Scientist: A phenylalanine on one of the target's helices stands out in this site, among many polar and charged residues. The target is an amino acid ABC transporter substrate-binding protein from Bacillales, and the binder is a 73-residue minibinder.

The target sequence is MKKTINGISVMLLTMTLLIAGCGQSSPAPAGGDGGQAPAPAAGGSSMTKEAGVFTYAASGEYQPFSYFKDGQLTGFDIEIGEEIAKRLGLEPKAVTSPFSGIIAGVKEGRYDAAIASHAITDERKQQVDFADPYYLSGGQLFTRPDSDVSTLEALKGKEVAVALGTTHEKMAREYTDNIKTYDSDVTAMRALEQGKHDVVITDSVVGEIAIQQGLKIKKSGAALTEVQHGIAVRKGNEELLKKINEALKQMHEDGTYLKLSEKYFQRDISKKD

The starting binder is QDEEERRRRRRAFRMARELARMMREAEREDDDEDARKRRRDADDLFNRIMEMMESFPDDFVFELMLALRMMFQ

Predicted structure:
Amino acid sequence: MKKTINGISVMLLTMTLLIAGCGQSSPAPAGGDGGQAPAPAAGGSSMTKEAGVFTYAASGEYQPFSYFKDGQLTGFDIEIGEEIAKRLGLEPKAVTSPFSGIIAGVKEGRYDAAIASHAITDERKQQVDFADPYYLSGGQLFTRPDSDVSTLEALKGKEVAVALGTTHEKMAREYTDNIKTYDSDVTAMRALEQGKHDVVITDSVVGEIAIQQGLKIKKSGAALTEVQHGIAVRKGNEELLKKINEALKQMHEDGTYLKLSEKYFQRDISKKD
Amino acid sequence: QDEEERRRRRRAFRMARELARMMREAEREDDDEDARKRRRDADDLFNRIMEMMESFPDDFVFELMLALRMMFQ
């Protein structure tokens, strides 16, 4: 908890520094060192924007997927990108961007890929291509440990808590009118722990993180939906897409994915649980 | 005093919900001038939220960012 809080505070300061650092990279001494980085048209230009480098964007504000720890960008998404770059024979370059601009940045070619926990949606597929899903989440019931409520049908006559403005609120309203809304999933889950309400519906991974952090609730029943999360690349970059998929497959086969997944989530998040 | 803090937190969540709506709209549109203006407006709102977060405890900042992600996911 304190590390997360300190990481967020450092992130605010780091974003200021990143703006200053980014302003230095393009116009400065590229002319003076032109001999060091010859024409980028050399061979590899079609797959990545910078030869020999895999540039990927993350938000930096979604622990434990991407966040700052002791001033360094880290997390599950960052390490996935590092491992992909290694297997492609490329130098990893993780950059941060506000989450809302990352898809546009991939579309425009500012990054080779986004590794930022994006849900794969039809709307986003109109703008970019996605590699094979690298993790799954979904709507999930959570209860106090002594509850036997485990299905949507069992919600009849129960009070359900959800975060306002989420797909989980919409899902709950399809099954019951007895709903309490909260400003956040965290507050809804905390109310459940305190004895209010019968069930929370939230994202499976979000609830699991809360349990890992000590909240005395449990997952109940099967996942209600499947949300696939993918790595985004520029439309038509079929070579990079294929190589990312090959790298992901290799990471699964040699146990690297499982090691990373367990490090951050204590289970394999490429599978429904 | 407690009421004032609760009001500030509710305002922060309202701003986060508005930002999530703006972000979804900005993602759906093709690259035209209206879309670029909406992305700029979303960036402005994001920056206002970031400034506001400097005055909140870190545990609330975490909660607010998670809420934003869950609304926009």

Colleague: That is the target's Phe99, which the binder's third helix and tail rest against. Every structure and change in binding here comes from prediction, not laboratory measurement.

Scientist: Could E63F weaken the interaction with the target?

Colleague: Yes, it is predicted to weaken it greatly. The binder's Glu63, in helix 3, hydrogen-bonds to the target's Ser184 and Thr187 and lies against Val186. With phenylalanine, no reliable binding pose emerges. A ring cannot replace those hydrogen bonds, which probably explains the loss. The starting design stays.

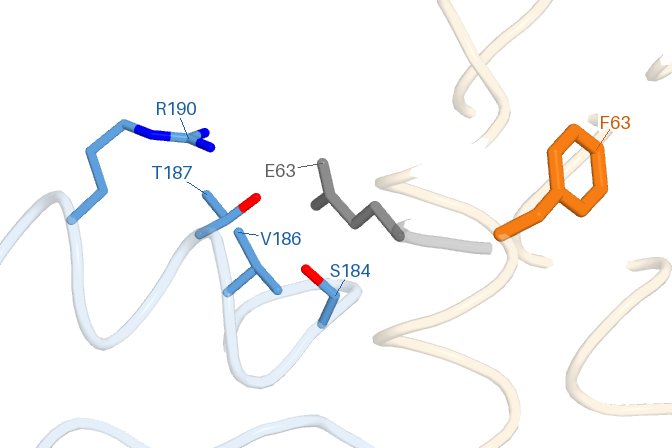
E63F laid onto the earlier pose near target Ser184, Val186, Thr187 and Arg190, with the old side chain gray, the new one orange and target residues blue. In every panel, a dashed line is a polar contact in that particular model; the discussion ignores those that don't recur across predictions.

Scientist: Any binding penalty from E29F?

Colleague: None is predicted, and no bonus either. The binder's Glu29, in a loop, only grazes the target's Gln127. The pose shifts, but phenylalanine finds no lasting partner, so this position seems to contribute little. The substitution is not kept.

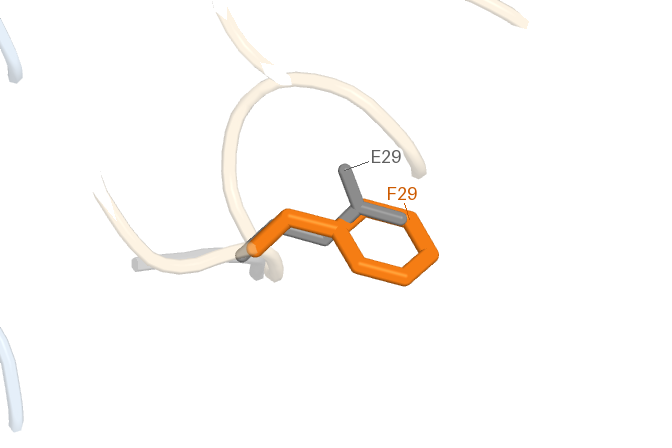
E29F, with no target residue close enough to be drawn.

Scientist: Is binding preserved in the F13L/D58G variant?

Colleague: No, predicted binding falls sharply, and the pose becomes uncertain. The binder's Phe13, in helix 1, rests on the target's Asp183 and Ser184, while Asp58 in helix 3 has no consistent contact. Leucine may cover that patch less well, or glycine may loosen the helix. I can't separate the two, and both are dropped.

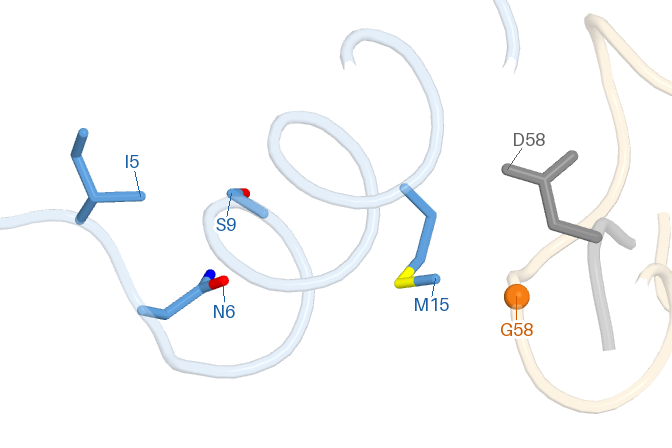
D58G, with target Ile5, Asn6, Ser9 and Met15.

Scientist: Can the M50K variant out-bind the starting design?

Colleague: Yes, it is predicted to. In binder helix 2, Met50 brushes the target's Leu12, whereas Lys50 brushes its Glu61. The pose shifts: the binder's Met70 reaches target Asp203, and its Gln73 forms a backbone-to-backbone hydrogen bond with target Ala119. A positive charge may suit the acidic neighbor, though such light contact hardly explains the gain. This becomes the best design so far.

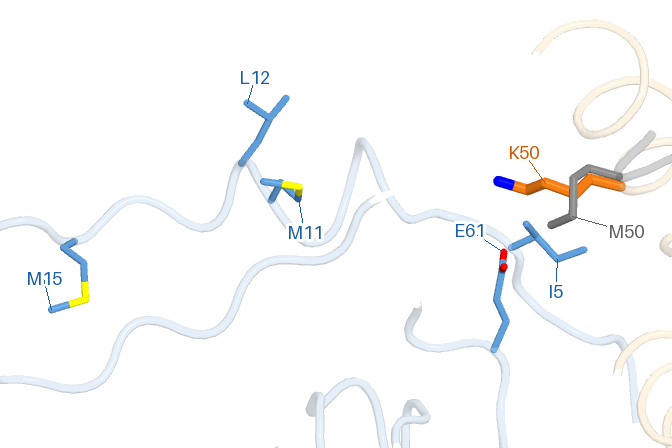
M50K, with target Ile5, Met11, Leu12, Met15 and Glu61.

Scientist: Does adding R10K/F62Y make the association less stable?

Colleague: No, the modelled association becomes more stable. In binder helix 1, Arg10 has no steady partner, but Lys10 forms a salt bridge with the target's Asp183. In helix 3, the binder's Tyr62 lies against target Gln63 just as Phe62 does. The new Met70 and Gln73 contacts disappear, so they seem dispensable. The salt bridge is a plausible source of the gain, but neither substitution is tested alone. Both carry forward.

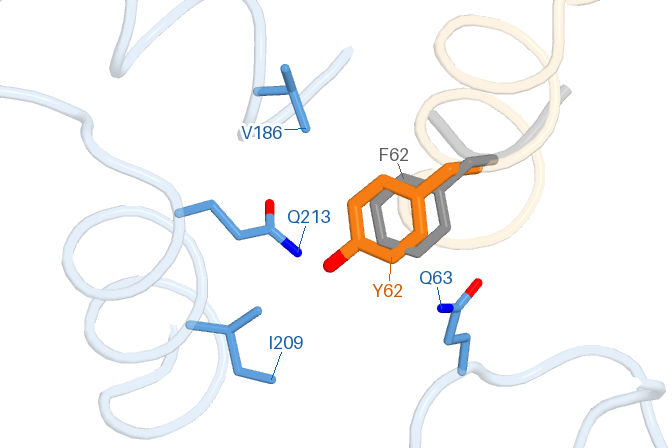
F62Y, with target Gln63, Val186, Ile209 and Gln213.

Scientist: Could E29S/R69L weaken the interaction?

Colleague: Yes, it likely weakens it severely, leaving no dependable pose. The binder's Arg69, in helix 3, lies against the target's Tyr62 and Phe99 and hydrogen-bonds to the backbone of Ala116. Leucine has neither that reach nor a donor group. Since binder Glu29 barely meets the target and tolerates phenylalanine, I suspect the arginine's loss, without proof. Neither is kept.

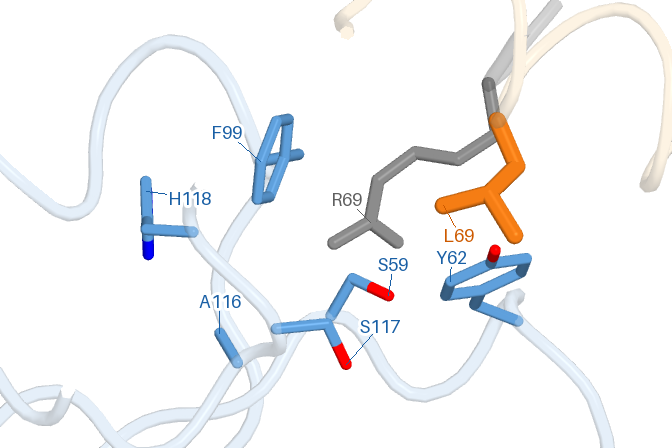
R69L laid onto the earlier pose, with target Ser59, Tyr62, Phe99, Ala116, Ser117 and His118.

Scientist: Any binding penalty from L19Y/M23G?

Colleague: None; the prediction is a bonus. Both sit in binder helix 1. Leu19 makes no lasting contact, but Tyr19 rests on the target's Ser100 and hydrogen-bonds to it and to the backbone at Phe99 and Ser100. Met23 leans on that same serine, while Gly23 scarcely touches it, so glycine may be making room for the tyrosine. The binder's Met70 also gains target Asp185 and Asp203, and Gln73 regains its bond to target Ala119. The pair joins the best design so far.

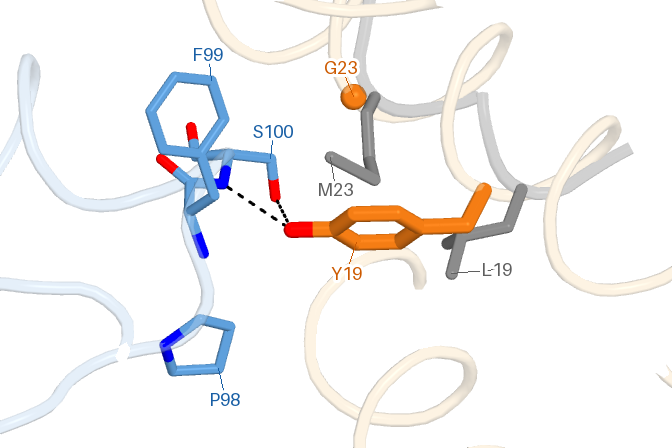
L19Y/M23G, with target Pro98, Phe99 and Ser100.

Scientist: Is binding preserved in the A42T/D59L variant?

Colleague: No, it is expected to drop steeply, with no trustworthy pose. The binder's Ala42, in helix 2, just grazes the target's Ser100, and Asp59 in helix 3 has no regular partner. Those contacts don't explain the result. A branched threonine might crowd its surroundings or suit the helix less well, but that is speculation. Both are discarded.

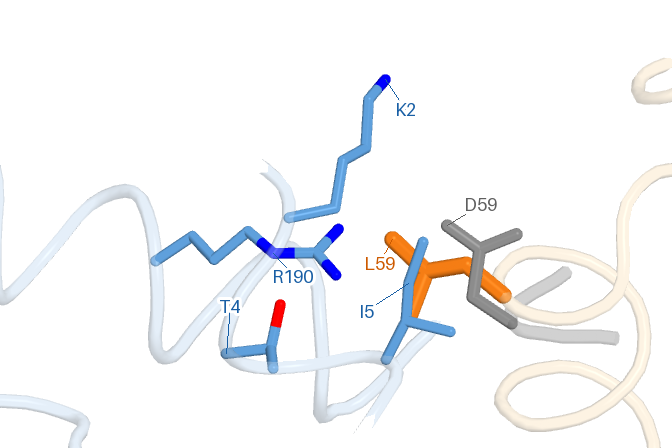
D59L laid onto the earlier pose, with target Lys2, Thr4, Ile5 and Arg190.

Scientist: Can the E27T variant out-bind the best design so far?

Colleague: No, it falls far short in the prediction. The binder's Glu27, in helix 1, lies against the target's Ile103 and Arg124, forms a salt bridge with that arginine, and makes a backbone hydrogen bond to Gln127. Threonine, short and neutral, only brushes Gln127. The pose shifts, and binder Tyr19 loses its bonds to the target backbone. An unfavorable approach of binder Asp31 to target Glu108 also goes, evidently without compensating. Length and charge both appear useful, so Glu27 stays.

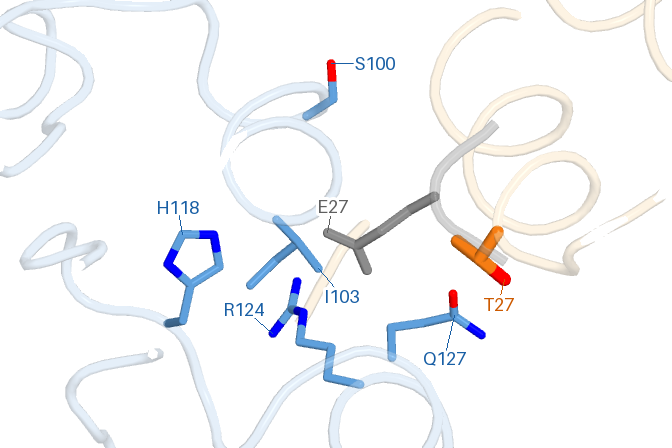
E27T, with target Ser100, Ile103, His118, Arg124 and Gln127.

Scientist: Does A35E/A67H make the association less stable?

Colleague: Yes, much less stable by prediction, and the pose cannot be placed with confidence. The binder's Ala35, in helix 2, has no steady target contact, while Ala67 in helix 3 sits against the target's Ser184. Histidine may be too bulky there, but this pair alone can't assign the blame. Neither is retained.

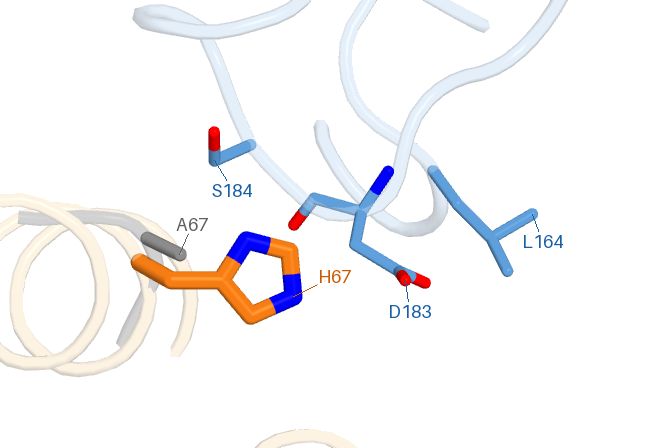
A67H laid onto the earlier pose, with target Leu164, Asp183 and Ser184.

Scientist: Could A67H alone weaken the interaction?

Colleague: Yes, it likely does, though less than the pair. The binder's His67 touches the target's Asp183 and Ser184 and hydrogen-bonds to the Asp183 backbone. Binder Arg69 gains a bond to target Ser59, but Met70 loses target Asp185. Added contacts need not mean a better fit: the ring may disturb how helix 3 sits. The milder loss also suggests that A35E adds to the damage in the pair. Ala67 stays.

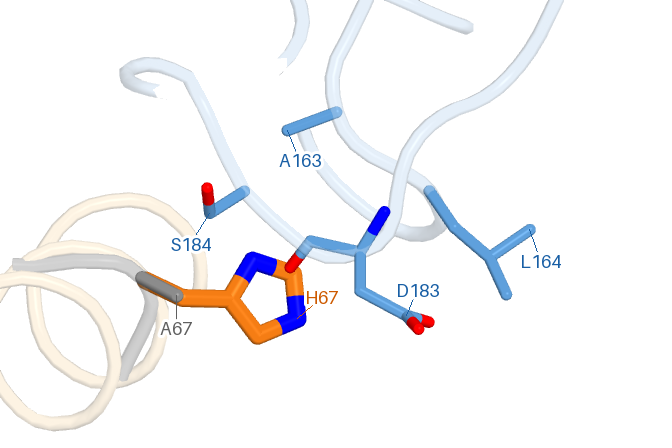
A67H, with target Ala163, Leu164, Asp183 and Ser184.

Scientist: Any binding penalty from G23E?

Colleague: Yes, a large predicted penalty. Like glycine, the binder's Glu23 hardly touches the target's Ser100, so the changes lie around it. Binder Tyr19 loses its bonds to the backbone of target Phe99 and Ser100, and Glu27 comes off target Ile103. New hydrogen bonds from binder Arg69 to target Ser59 and from the Phe72 backbone to target Arg124 don't make up for it. I infer that a side chain here keeps helix 1 from settling with Tyr19 in place. Gly23 remains.

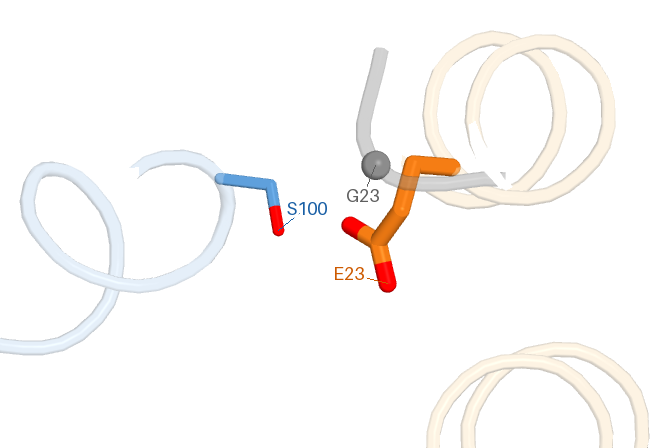
G23E, with target Ser100.

Scientist: Is binding preserved in the F13L/R69Q variant?

Colleague: No, computed binding is heavily reduced, with no convincing pose. Leucine removes the binder ring that covers the target's Asp183 and Ser184. Glutamine is shorter than arginine and uncharged, so it may not span target Tyr62 and Phe99 to reach the Ala116 backbone. Every variant changing either binder position fares badly, but always with a second substitution. These two are dropped.

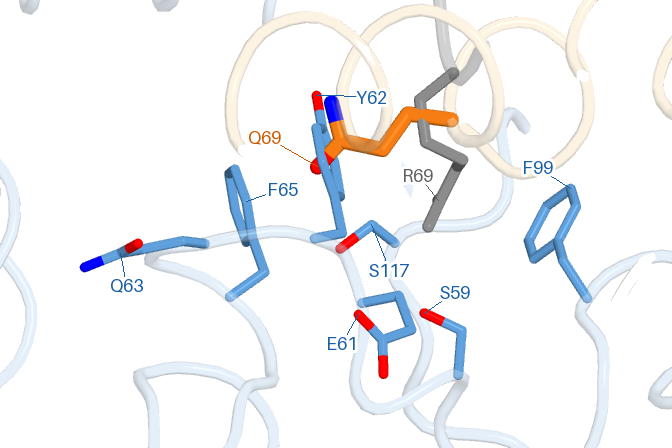
R69Q laid onto the earlier pose, with target Ser59, Glu61, Tyr62, Gln63, Phe65, Phe99 and Ser117.

Scientist: Can the G23T/K50H variant out-bind the best design so far?

Colleague: No, it is predicted to fall short. The binder's His50 touches and hydrogen-bonds to the target's Glu61, which Lys50 only grazes. Thr23 barely meets target Ser100, yet the G23E pattern returns: binder Arg69 and Phe72 gain the same bonds, Tyr19 loses its hold on the target backbone, and Glu27 leaves target Ile103. That points toward position 23, although the histidine's own effect is unknown. Neither is kept.

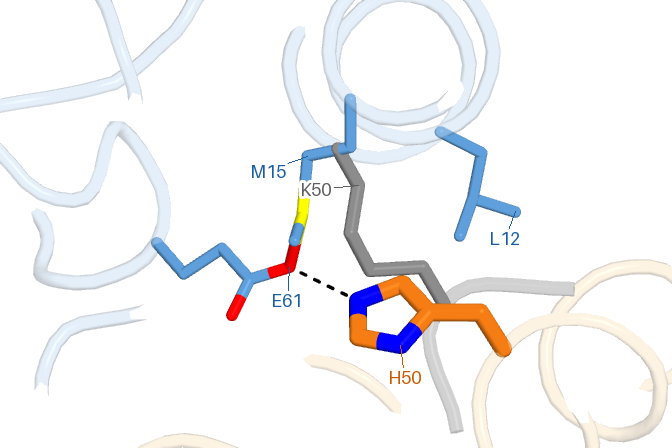
K50H, with target Leu12, Met15 and Glu61.

Scientist: Which design is best overall, then?

Colleague: The one carrying R10K/L19Y/M23G/M50K/F62Y. Its interface is modelled with confidence, and its predicted binding is far better than the starting design's.

Its sequence is QDEEERRRRKRAFRMAREYARMGREAEREDDDEDARKRRRDADDLFNRIKEMMESFPDDFVYELMLALRMMFQ

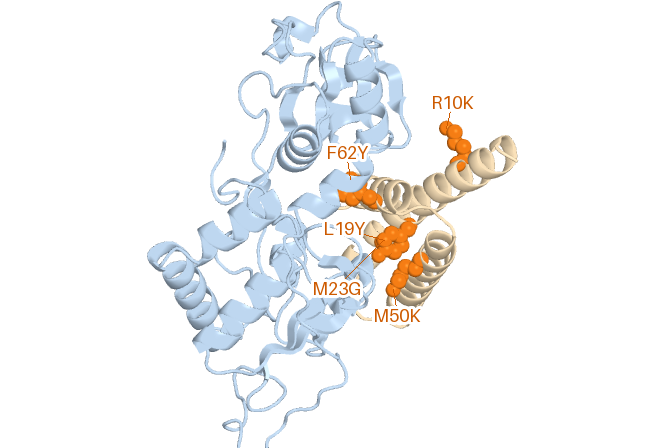
The final complex, with the target pale blue, the binder pale orange and side chains that differ from the start as orange spheres.

Scientist: What does this target want from a binder?

Colleague: The predictions favor long acidic side chains at binder positions 27 and 63, facing the target's Arg124 and its Ser184, Thr187 and Arg190 patch. They favor a hydrogen-bonding aromatic at binder 19, paired with glycine at 23, against target Phe99 and Ser100, along with a small residue at binder 67 and lysine at 50.

With less certainty, because these substitutions come in pairs, they favor the binder's Arg69 against the target's aromatic rings, Phe13 and Lys10 at target Asp183, and an aromatic at binder 62. They argue against a hydrophobic ring at binder 63, a short neutral residue at 27, and added bulk at 23 or 67, even when it brings new hydrogen bonds.